# An antibody Fv against a YCII-related domain from Aliidongia

The surface this antibody Fv covers is a helical stretch of the target, together with a neighbouring strand and loop. The target is a YCII-related domain-containing protein from Aliidongia. All structures and outcomes here are model predictions, and none comes from experiment.

Target sequence: MFAVILSYVRPLEEVDQALAAHRAFLADFYAAGFGIASGRQVGRTGGVIIATAPSRAALEAELEKDPFKVKGLAQYDIYEFTPTMTHPALKGVVN

Starting Fv: VH: EVQLQESGAELMKPGASVKISCKATGYTFAFYYIEWIKQRPGHSLEWIGEILPLNGAAYYNEKVKGKVTFTADASSNTAYMQLSSLTSEDSAVYYCARSSLVFDYWGQGTTLTVSS VL: DIELTQSPATLSVTPGDSVSLSCRASQSVNGFLHWYQQKSHESPRLLIKYAKALASGIPSRFSGSGSGTDFTLSINSVETEDFGVYFCQQFGGDLLTFGGGTKLDIK

In silico complex, binder last:
Amino acid sequence: MFAVILSYVRPLEEVDQALAAHRAFLADFYAAGFGIASGRQVGRTGGVIIATAPSRAALEAELEKDPFKVKGLAQYDIYEFTPTMTHPALKGVVN
Amino acid sequence: EVQLQESGAELMKPGASVKISCKATGYTFAFYYIEWIKQRPGHSLEWIGEILPLNGAAYYNEKVKGKVTFTADASSNTAYMQLSSLTSEDSAVYYCARSSLVFDYWGQGTTLTVSS
Amino acid sequence: DIELTQSPATLSVTPGDSVSLSCRASQSVNGFLHWYQQKSHESPRLLIKYAKALASGIPSRFSGSGSGTDFTLSINSVETEDFGVYFCQQFGGDLLTFGGGTKLDIK
Repeated sequence: MFAVILSYVRPLEEVDQALAAHRAFLADFYAAGFGIASGRQVGRTGGVIIATAPSRAALEAELEKDPFKVKGLAQYDIYEFTPTMTHPALKGVVN
Repeated sequence: EVQLQESGAELMKPGASVKISCKATGYTFAFYYIEWIKQRPGHSLEWIGEILPLNGAAYYNEKVKGKVTFTADASSNTAYMQLSSLTSEDSAVYYCARSSLVFDYWGQGTTLTVSS
Repeated sequence: DIELTQSPATLSVTPGDSVSLSCRASQSVNGFLHWYQQKSHESPRLLIKYAKALASGIPSRFSGSGSGTDFTLSINSVETEDFGVYFCQQFGGDLLTFGGGTKLDIK
């Protein structure tokens, strides 16, 4: 599993102009089976994406479709981990 | 071209419930938050909360805990705010607004009057 | 909650005067400060976004400045159509809040 931390690196007006397209990307990202959960950071300095993928390389290739990445609006920090404990309601999602 | 059209004025009795609608046109409804704002006569604007129609995710001001419920219907491009257990303190104009990081388009307002 | 304090509460001016409206935040809002204009019996209208950027269709006599906790809306040469109430709004905290408003009256 992966945690992807997005940090905005451009003026908020530029980020704002791309937000609708970014949400469209996230809809596709969930439909393709990559997305588990996502949301904005407290203080609205960026976002967090929790994802599953066959490999780090597969995740990175999919993230290249994100308008925030294409336009250089956010820095992406990717942390891979093996889920050894999960909430009972998420069993089968995070297997 | 972006327009938010709210439902008409409501006259209600205390203890009742009301559902205010906000119909959006001119943009992709799913990808922008709908914000709800209260304005009592002679008072400032008070943020009630927001909903993202894409997935129905809603966030509420703590001050309206248990009072308000948001829904969105993608097939009709309409957001709804339901207020329950109405009191005279709920008498206000209620606005919906579209947002991403700022409220760029506002509905015309719905006047709610709660009187015995 | 981040409180927004607007001053003055009311400002009476002659057309052609230049004015500044103050909005002070209780905590830093990280550039998430916006200004709205509300004329009598109308919905609010977005005026300034991100402290400094003019919204579409807003005349250049309006400008925004400030950062952190202290913000200013300036109107260079007030016109008769500028009458109304001006609200600042922040979205940098967990709760979104508005200031109490400044009423601009034209003498």

The target's helical stretch runs from acidic Glu13 and Asp16 to basic Arg23, among nonpolar Leu12, Leu19, Ala20, Ala24 and Ala27. The strand supplies Arg40, and the loop Gly43, Arg44 and Thr45. Numbering is sequential along each chain. Antibody residues are marked VH or VL, and unmarked ones belong to the target. Each edit is made on the current lead, initially the starting Fv.

## 1. VH p.Tyr33Lys

VH p.Tyr33Lys, in CDR-H1, is predicted to impair binding severely. The tyrosine lies against Arg23, and with lysine the model cannot place the Fv reliably. An aromatic ring is a good neighbour for arginine, whereas a second positive charge probably repels it.

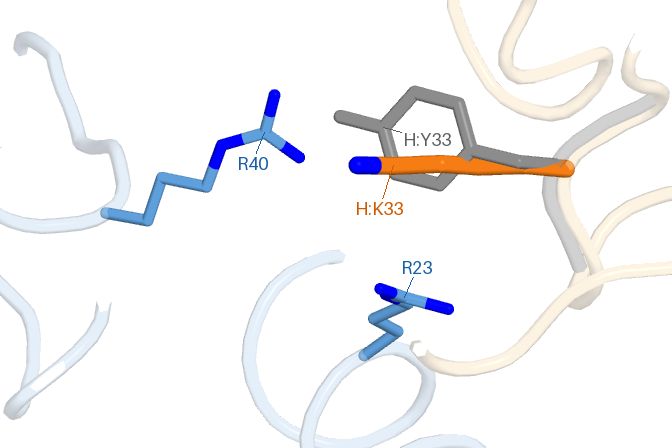
VH p.Tyr33Lys, overlaid on the earlier pose near Arg23 and Arg40, with the old side chain gray, the new one orange and target residues blue. Each close-up shows one of several predicted models, with close polar atoms joined by dashes; only those that persist from model to model count as bonds in the text.

## 2. VH p.Leu54Asp

With VH p.Leu54Asp, in CDR-H2, the Fv is less likely to bind, by the model. Leucine only grazes Arg23 and Ala27, and the variant's position is uncertain. Aspartate might pair with arginine, but the cost of desolvating it beside an alanine may outweigh that.

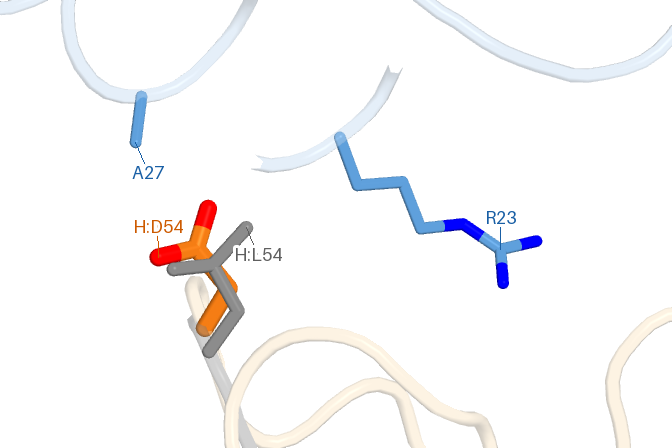
VH p.Leu54Asp, shown with Arg23 and Ala27.

## 3. VH p.Leu52Phe

VH p.Leu52Phe, also in CDR-H2, is far inferior by the score. Leucine just brushes Arg23, and phenylalanine yields no dependable complex. So light a contact explains little, though the rigid ring may not fit.

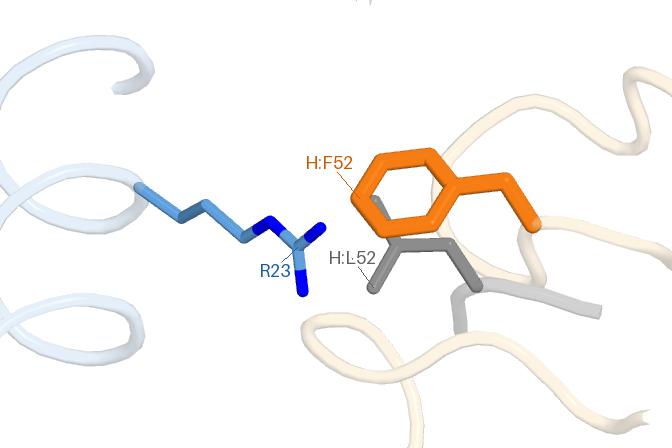
VH p.Leu52Phe beside Arg23.

## 4. VH p.Ser99Gln

The modelled interface deteriorates sharply with VH p.Ser99Gln. This CDR-H3 serine hardly reaches Arg23, and the variant has no well-defined placement. Glutamine may crowd the loop, but the contacts alone do not show why.

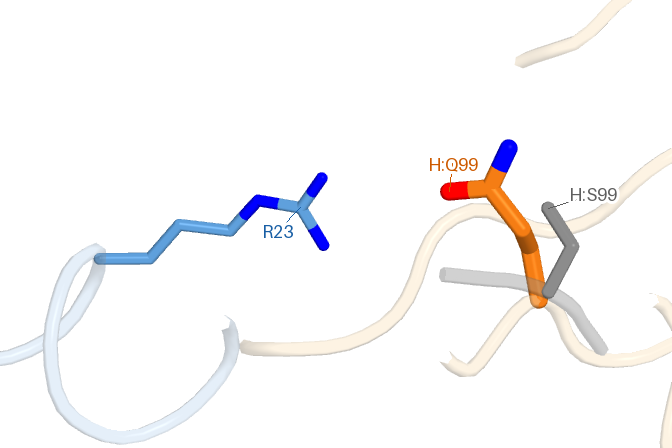
VH p.Ser99Gln, superposed on the earlier pose near Arg23.

## 5. VH p.Glu50His

VH p.Glu50His is expected to reduce affinity greatly. The CDR-H2 glutamate forms a salt bridge with Arg40, and the model finds no convincing arrangement for the variant. Histidine lacks the negative charge, a plausible cause of the loss.

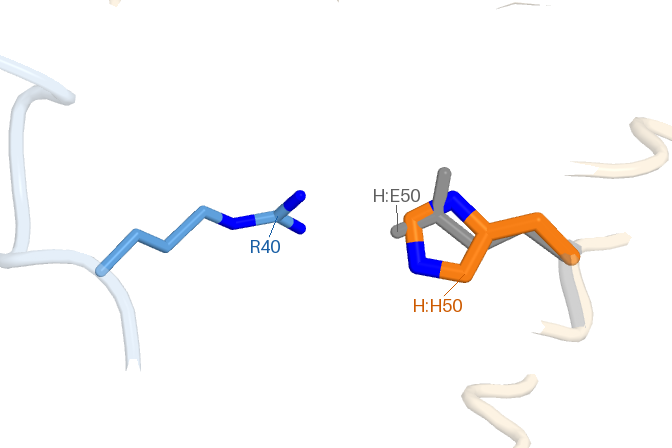
VH p.Glu50His, overlaid on the earlier pose with Arg40.

## 6. VH p.Ser100Trp

VH p.Ser100Trp makes the Fv much less likely to bind, by the model. This CDR-H3 serine hydrogen-bonds to Asp16 and rests against Leu19. Tryptophan leaves the docking unresolved, presumably because it removes the hydroxyl and pushes a large ring into the helix.

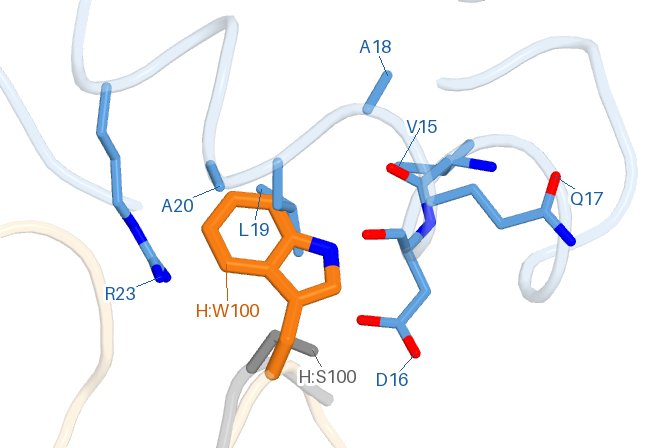
VH p.Ser100Trp on the earlier pose, among residues including Asp16, Leu19, Ala20 and Arg23.

## 7. VL p.Phe91Gln

VL p.Phe91Gln, in CDR-L3, is predicted to impair binding heavily. Phenylalanine leans on Arg44 while its backbone hydrogen-bonds to that residue. Glutamine has the same backbone yet gives no trustworthy complex, suggesting that a nonpolar side chain helps hold this contact together.

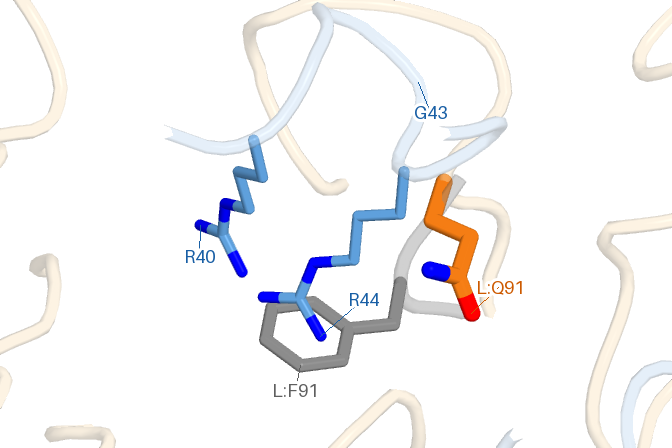
VL p.Phe91Gln with Arg40, Gly43 and Arg44.

## 8. VH p.Leu101Val

By the score, VH p.Leu101Val is greatly inferior. The CDR-H3 leucine touches Asp16 and Leu19 and makes a backbone hydrogen bond to Asp16. With valine, the placement becomes unreliable. Although still hydrophobic, it is shorter and branches nearer the backbone, so it may miss Leu19 or distort the loop.

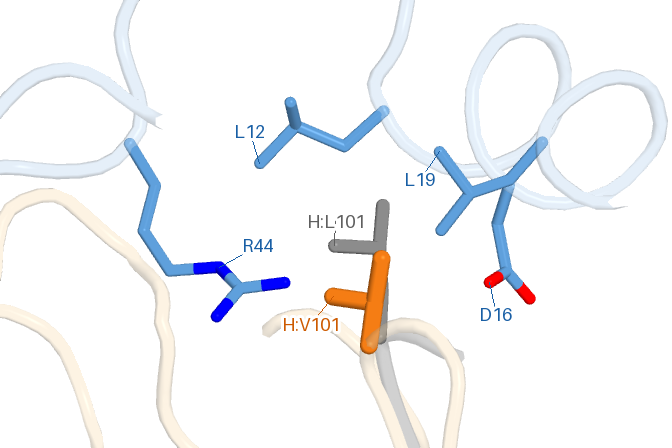
VH p.Leu101Val with Leu12, Asp16, Leu19 and Arg44.

## 9. VH p.Tyr32Glu

VH p.Tyr32Glu is expected to reduce affinity substantially. This CDR-H1 tyrosine covers Ala20, and the variant settles into no clear orientation. Alanine's methyl group offers a carboxylate nothing, so the edit probably trades useful packing for an ill-placed charge.

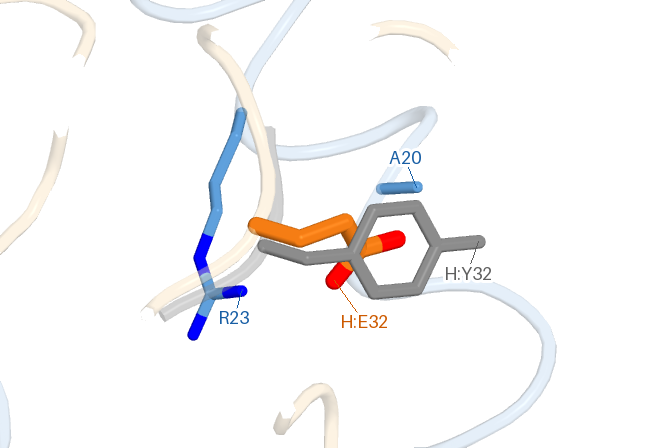
VH p.Tyr32Glu, superposed on the earlier pose near Ala20 and Arg23.

## 10. VH p.Phe31Leu

The modelled interface improves with VH p.Phe31Leu, which becomes the current lead. Both side chains at this CDR-H1 position meet Ala20, Arg23 and Ala24, and the backbone hydrogen bond to Arg23 persists. Unchanged partners do not explain the gain, but leucine may fit more comfortably over the two alanines.

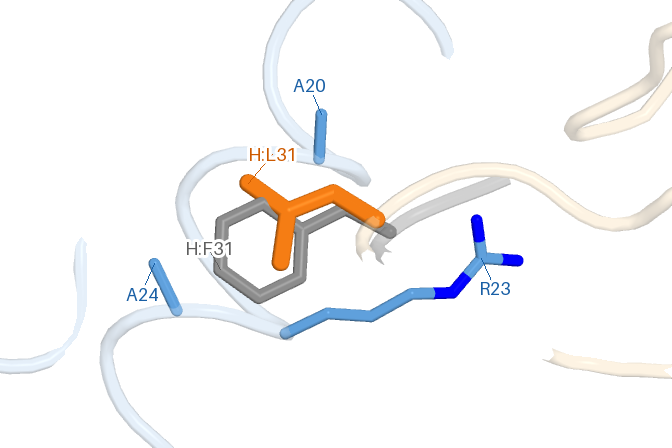
VH p.Phe31Leu against Ala20, Arg23 and Ala24.

## 11. VL p.Phe91Arg

With VL p.Phe91Arg, the Fv is far less likely to bind, by the model. Phenylalanine's packing and backbone hydrogen bond with Arg44 give way to an uncertain complex. Like glutamine, arginine brings a polar end to a site that seems to prefer hydrocarbon, and its charge may also repel Arg44.

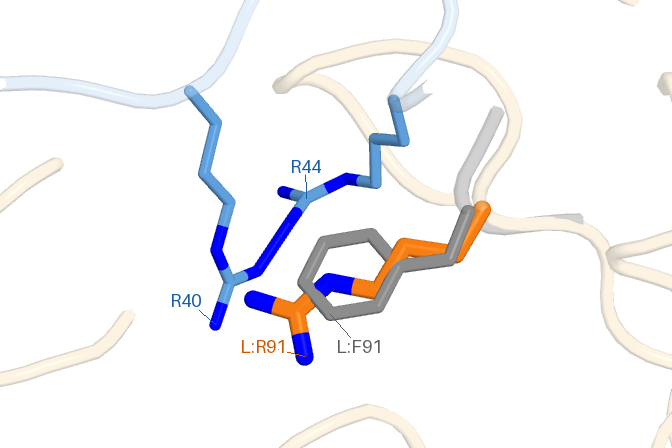
VL p.Phe91Arg near Arg40 and Arg44.

## 12. VL p.Tyr50Phe

VL p.Tyr50Phe is predicted to improve binding and joins VH Leu31 in the current lead. The CDR-L2 ring still contacts Leu12, Glu13 and Asp16, but the hydroxyl's hydrogen bond to Asp16 is gone. That bond may not have repaid the cost of taking the hydroxyl out of water, especially as CDR-H3 already engages Asp16.

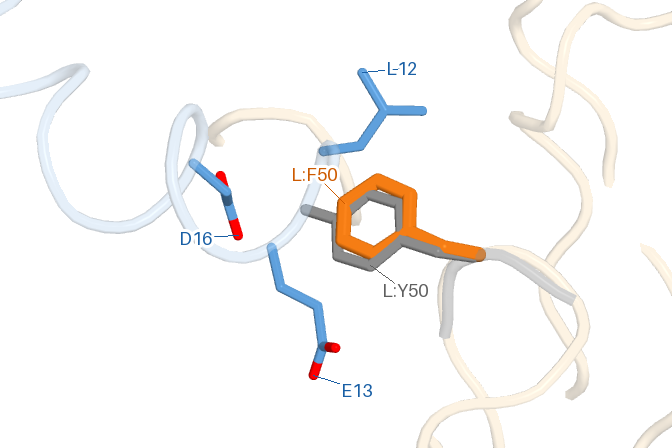
VL p.Tyr50Phe with Leu12, Glu13 and Asp16.

## 13. VL p.Phe32Trp

VL p.Phe32Trp is inferior by the score and is not kept. Either ring at this CDR-L1 position contacts Leu12 and Arg44, but the variant loses the current lead's hydrogen bond from VL Asn30 to the Gly43 backbone. The bulkier ring may nudge the two loops apart.

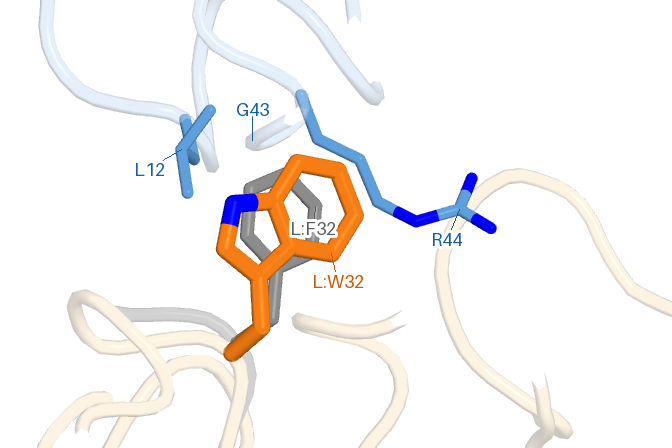
VL p.Phe32Trp with Leu12, Gly43 and Arg44.

## 14. VH p.Leu31Phe

VH p.Leu31Phe, a return to the starting residue, is expected to reduce affinity, so leucine stays. Contacts with Ala20, Arg23 and Ala24 remain, as does the backbone hydrogen bond to Arg23. The preference for leucine thus holds with VL Phe50 present, again perhaps a matter of shape.

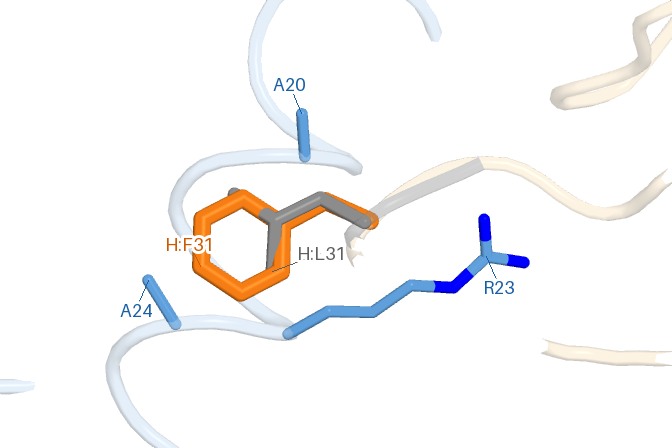
VH p.Leu31Phe against Ala20, Arg23 and Ala24.

## 15. VH p.Ser100Met

With VH p.Ser100Met, the modelled interface deteriorates markedly. Serine hydrogen-bonds to Asp16 in the current lead, while the variant cannot be positioned with confidence. Flexible methionine shares tryptophan's fate, which points to a need for small size, a hydroxyl, or both.

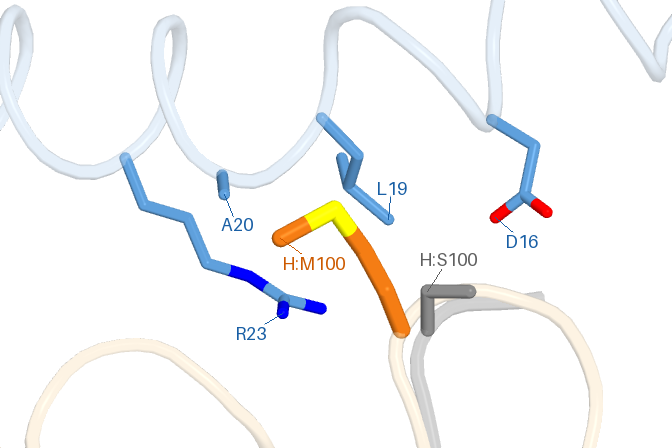
VH p.Ser100Met, overlaid on the earlier pose with Asp16, Leu19, Ala20 and Arg23.

## 16. VL p.Phe91Ile

VL p.Phe91Ile is predicted to improve binding and is carried forward. Isoleucine preserves both the packing against Arg44 and the backbone hydrogen bond. Taken with glutamine and arginine, this suggests that the site needs a nonpolar side chain but not a ring. The contacts do not reveal why isoleucine surpasses phenylalanine.

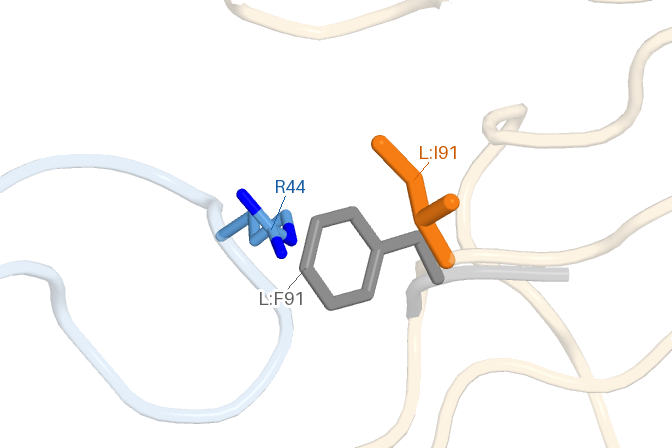
VL p.Phe91Ile beside Arg44.

## The final design

The best design combines VH p.Phe31Leu, VL p.Tyr50Phe and VL p.Phe91Ile. It is far superior to the start by the score, and its interface is modelled with confidence.

Final Fv: VH: EVQLQESGAELMKPGASVKISCKATGYTFALYYIEWIKQRPGHSLEWIGEILPLNGAAYYNEKVKGKVTFTADASSNTAYMQLSSLTSEDSAVYYCARSSLVFDYWGQGTTLTVSS VL: DIELTQSPATLSVTPGDSVSLSCRASQSVNGFLHWYQQKSHESPRLLIKFAKALASGIPSRFSGSGSGTDFTLSINSVETEDFGVYFCQQIGGDLLTFGGGTKLDIK

Some unedited residues have different contacts in this model. VH Ser100 hydrogen-bonds to Arg23 instead of Asp16, and VH Leu52 and VH Leu54 sit more firmly against Arg23 and Ala27, respectively. VL Lys49, initially salt-bridged to Glu13, now simply rests against it, as does VL Ala53. The salt bridge between VH Glu50 and Arg40 no longer appears.

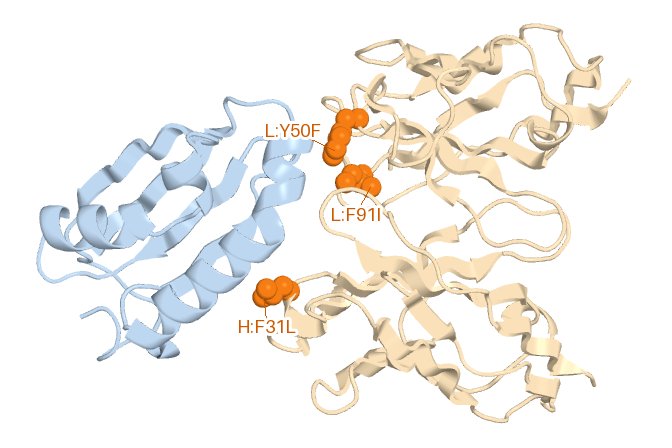
The final complex, with the target pale blue, the Fv pale orange and side chains that differ from the start as orange spheres.

## What this target wants

Along the helix, the predictions favor leucine at VH 31 over Ala20 and Ala24, tyrosines at VH 32 and VH 33 against Ala20 and Arg23, and leucines at VH 52 and VH 54. Near Asp16 and Leu19, they favor a small serine at VH 100 and leucine's shape at VH 101. Over Leu12 and Glu13, phenylalanine is preferred to tyrosine at VL 50.

At the Arg44 loop, they favor nonpolar isoleucine at VL 91 and phenylalanine over tryptophan at VL 32. Backbone hydrogen bonds from VH 31, VH 101 and VL 91 to Arg23, Asp16 and Arg44 are present at both start and finish. Glutamate at VH 50 is favored over histidine, though its salt bridge does not persist.

The predictions argue against added bulk at VH 52, VH 99 and VH 100, acids at VH 32 and VH 54 near the target's alanines, and positive charges at VH 33 and VL 91 near its arginines. Despite the charges on this surface, every modelled gain comes from a slightly smaller, nonpolar side chain that keeps the existing packing.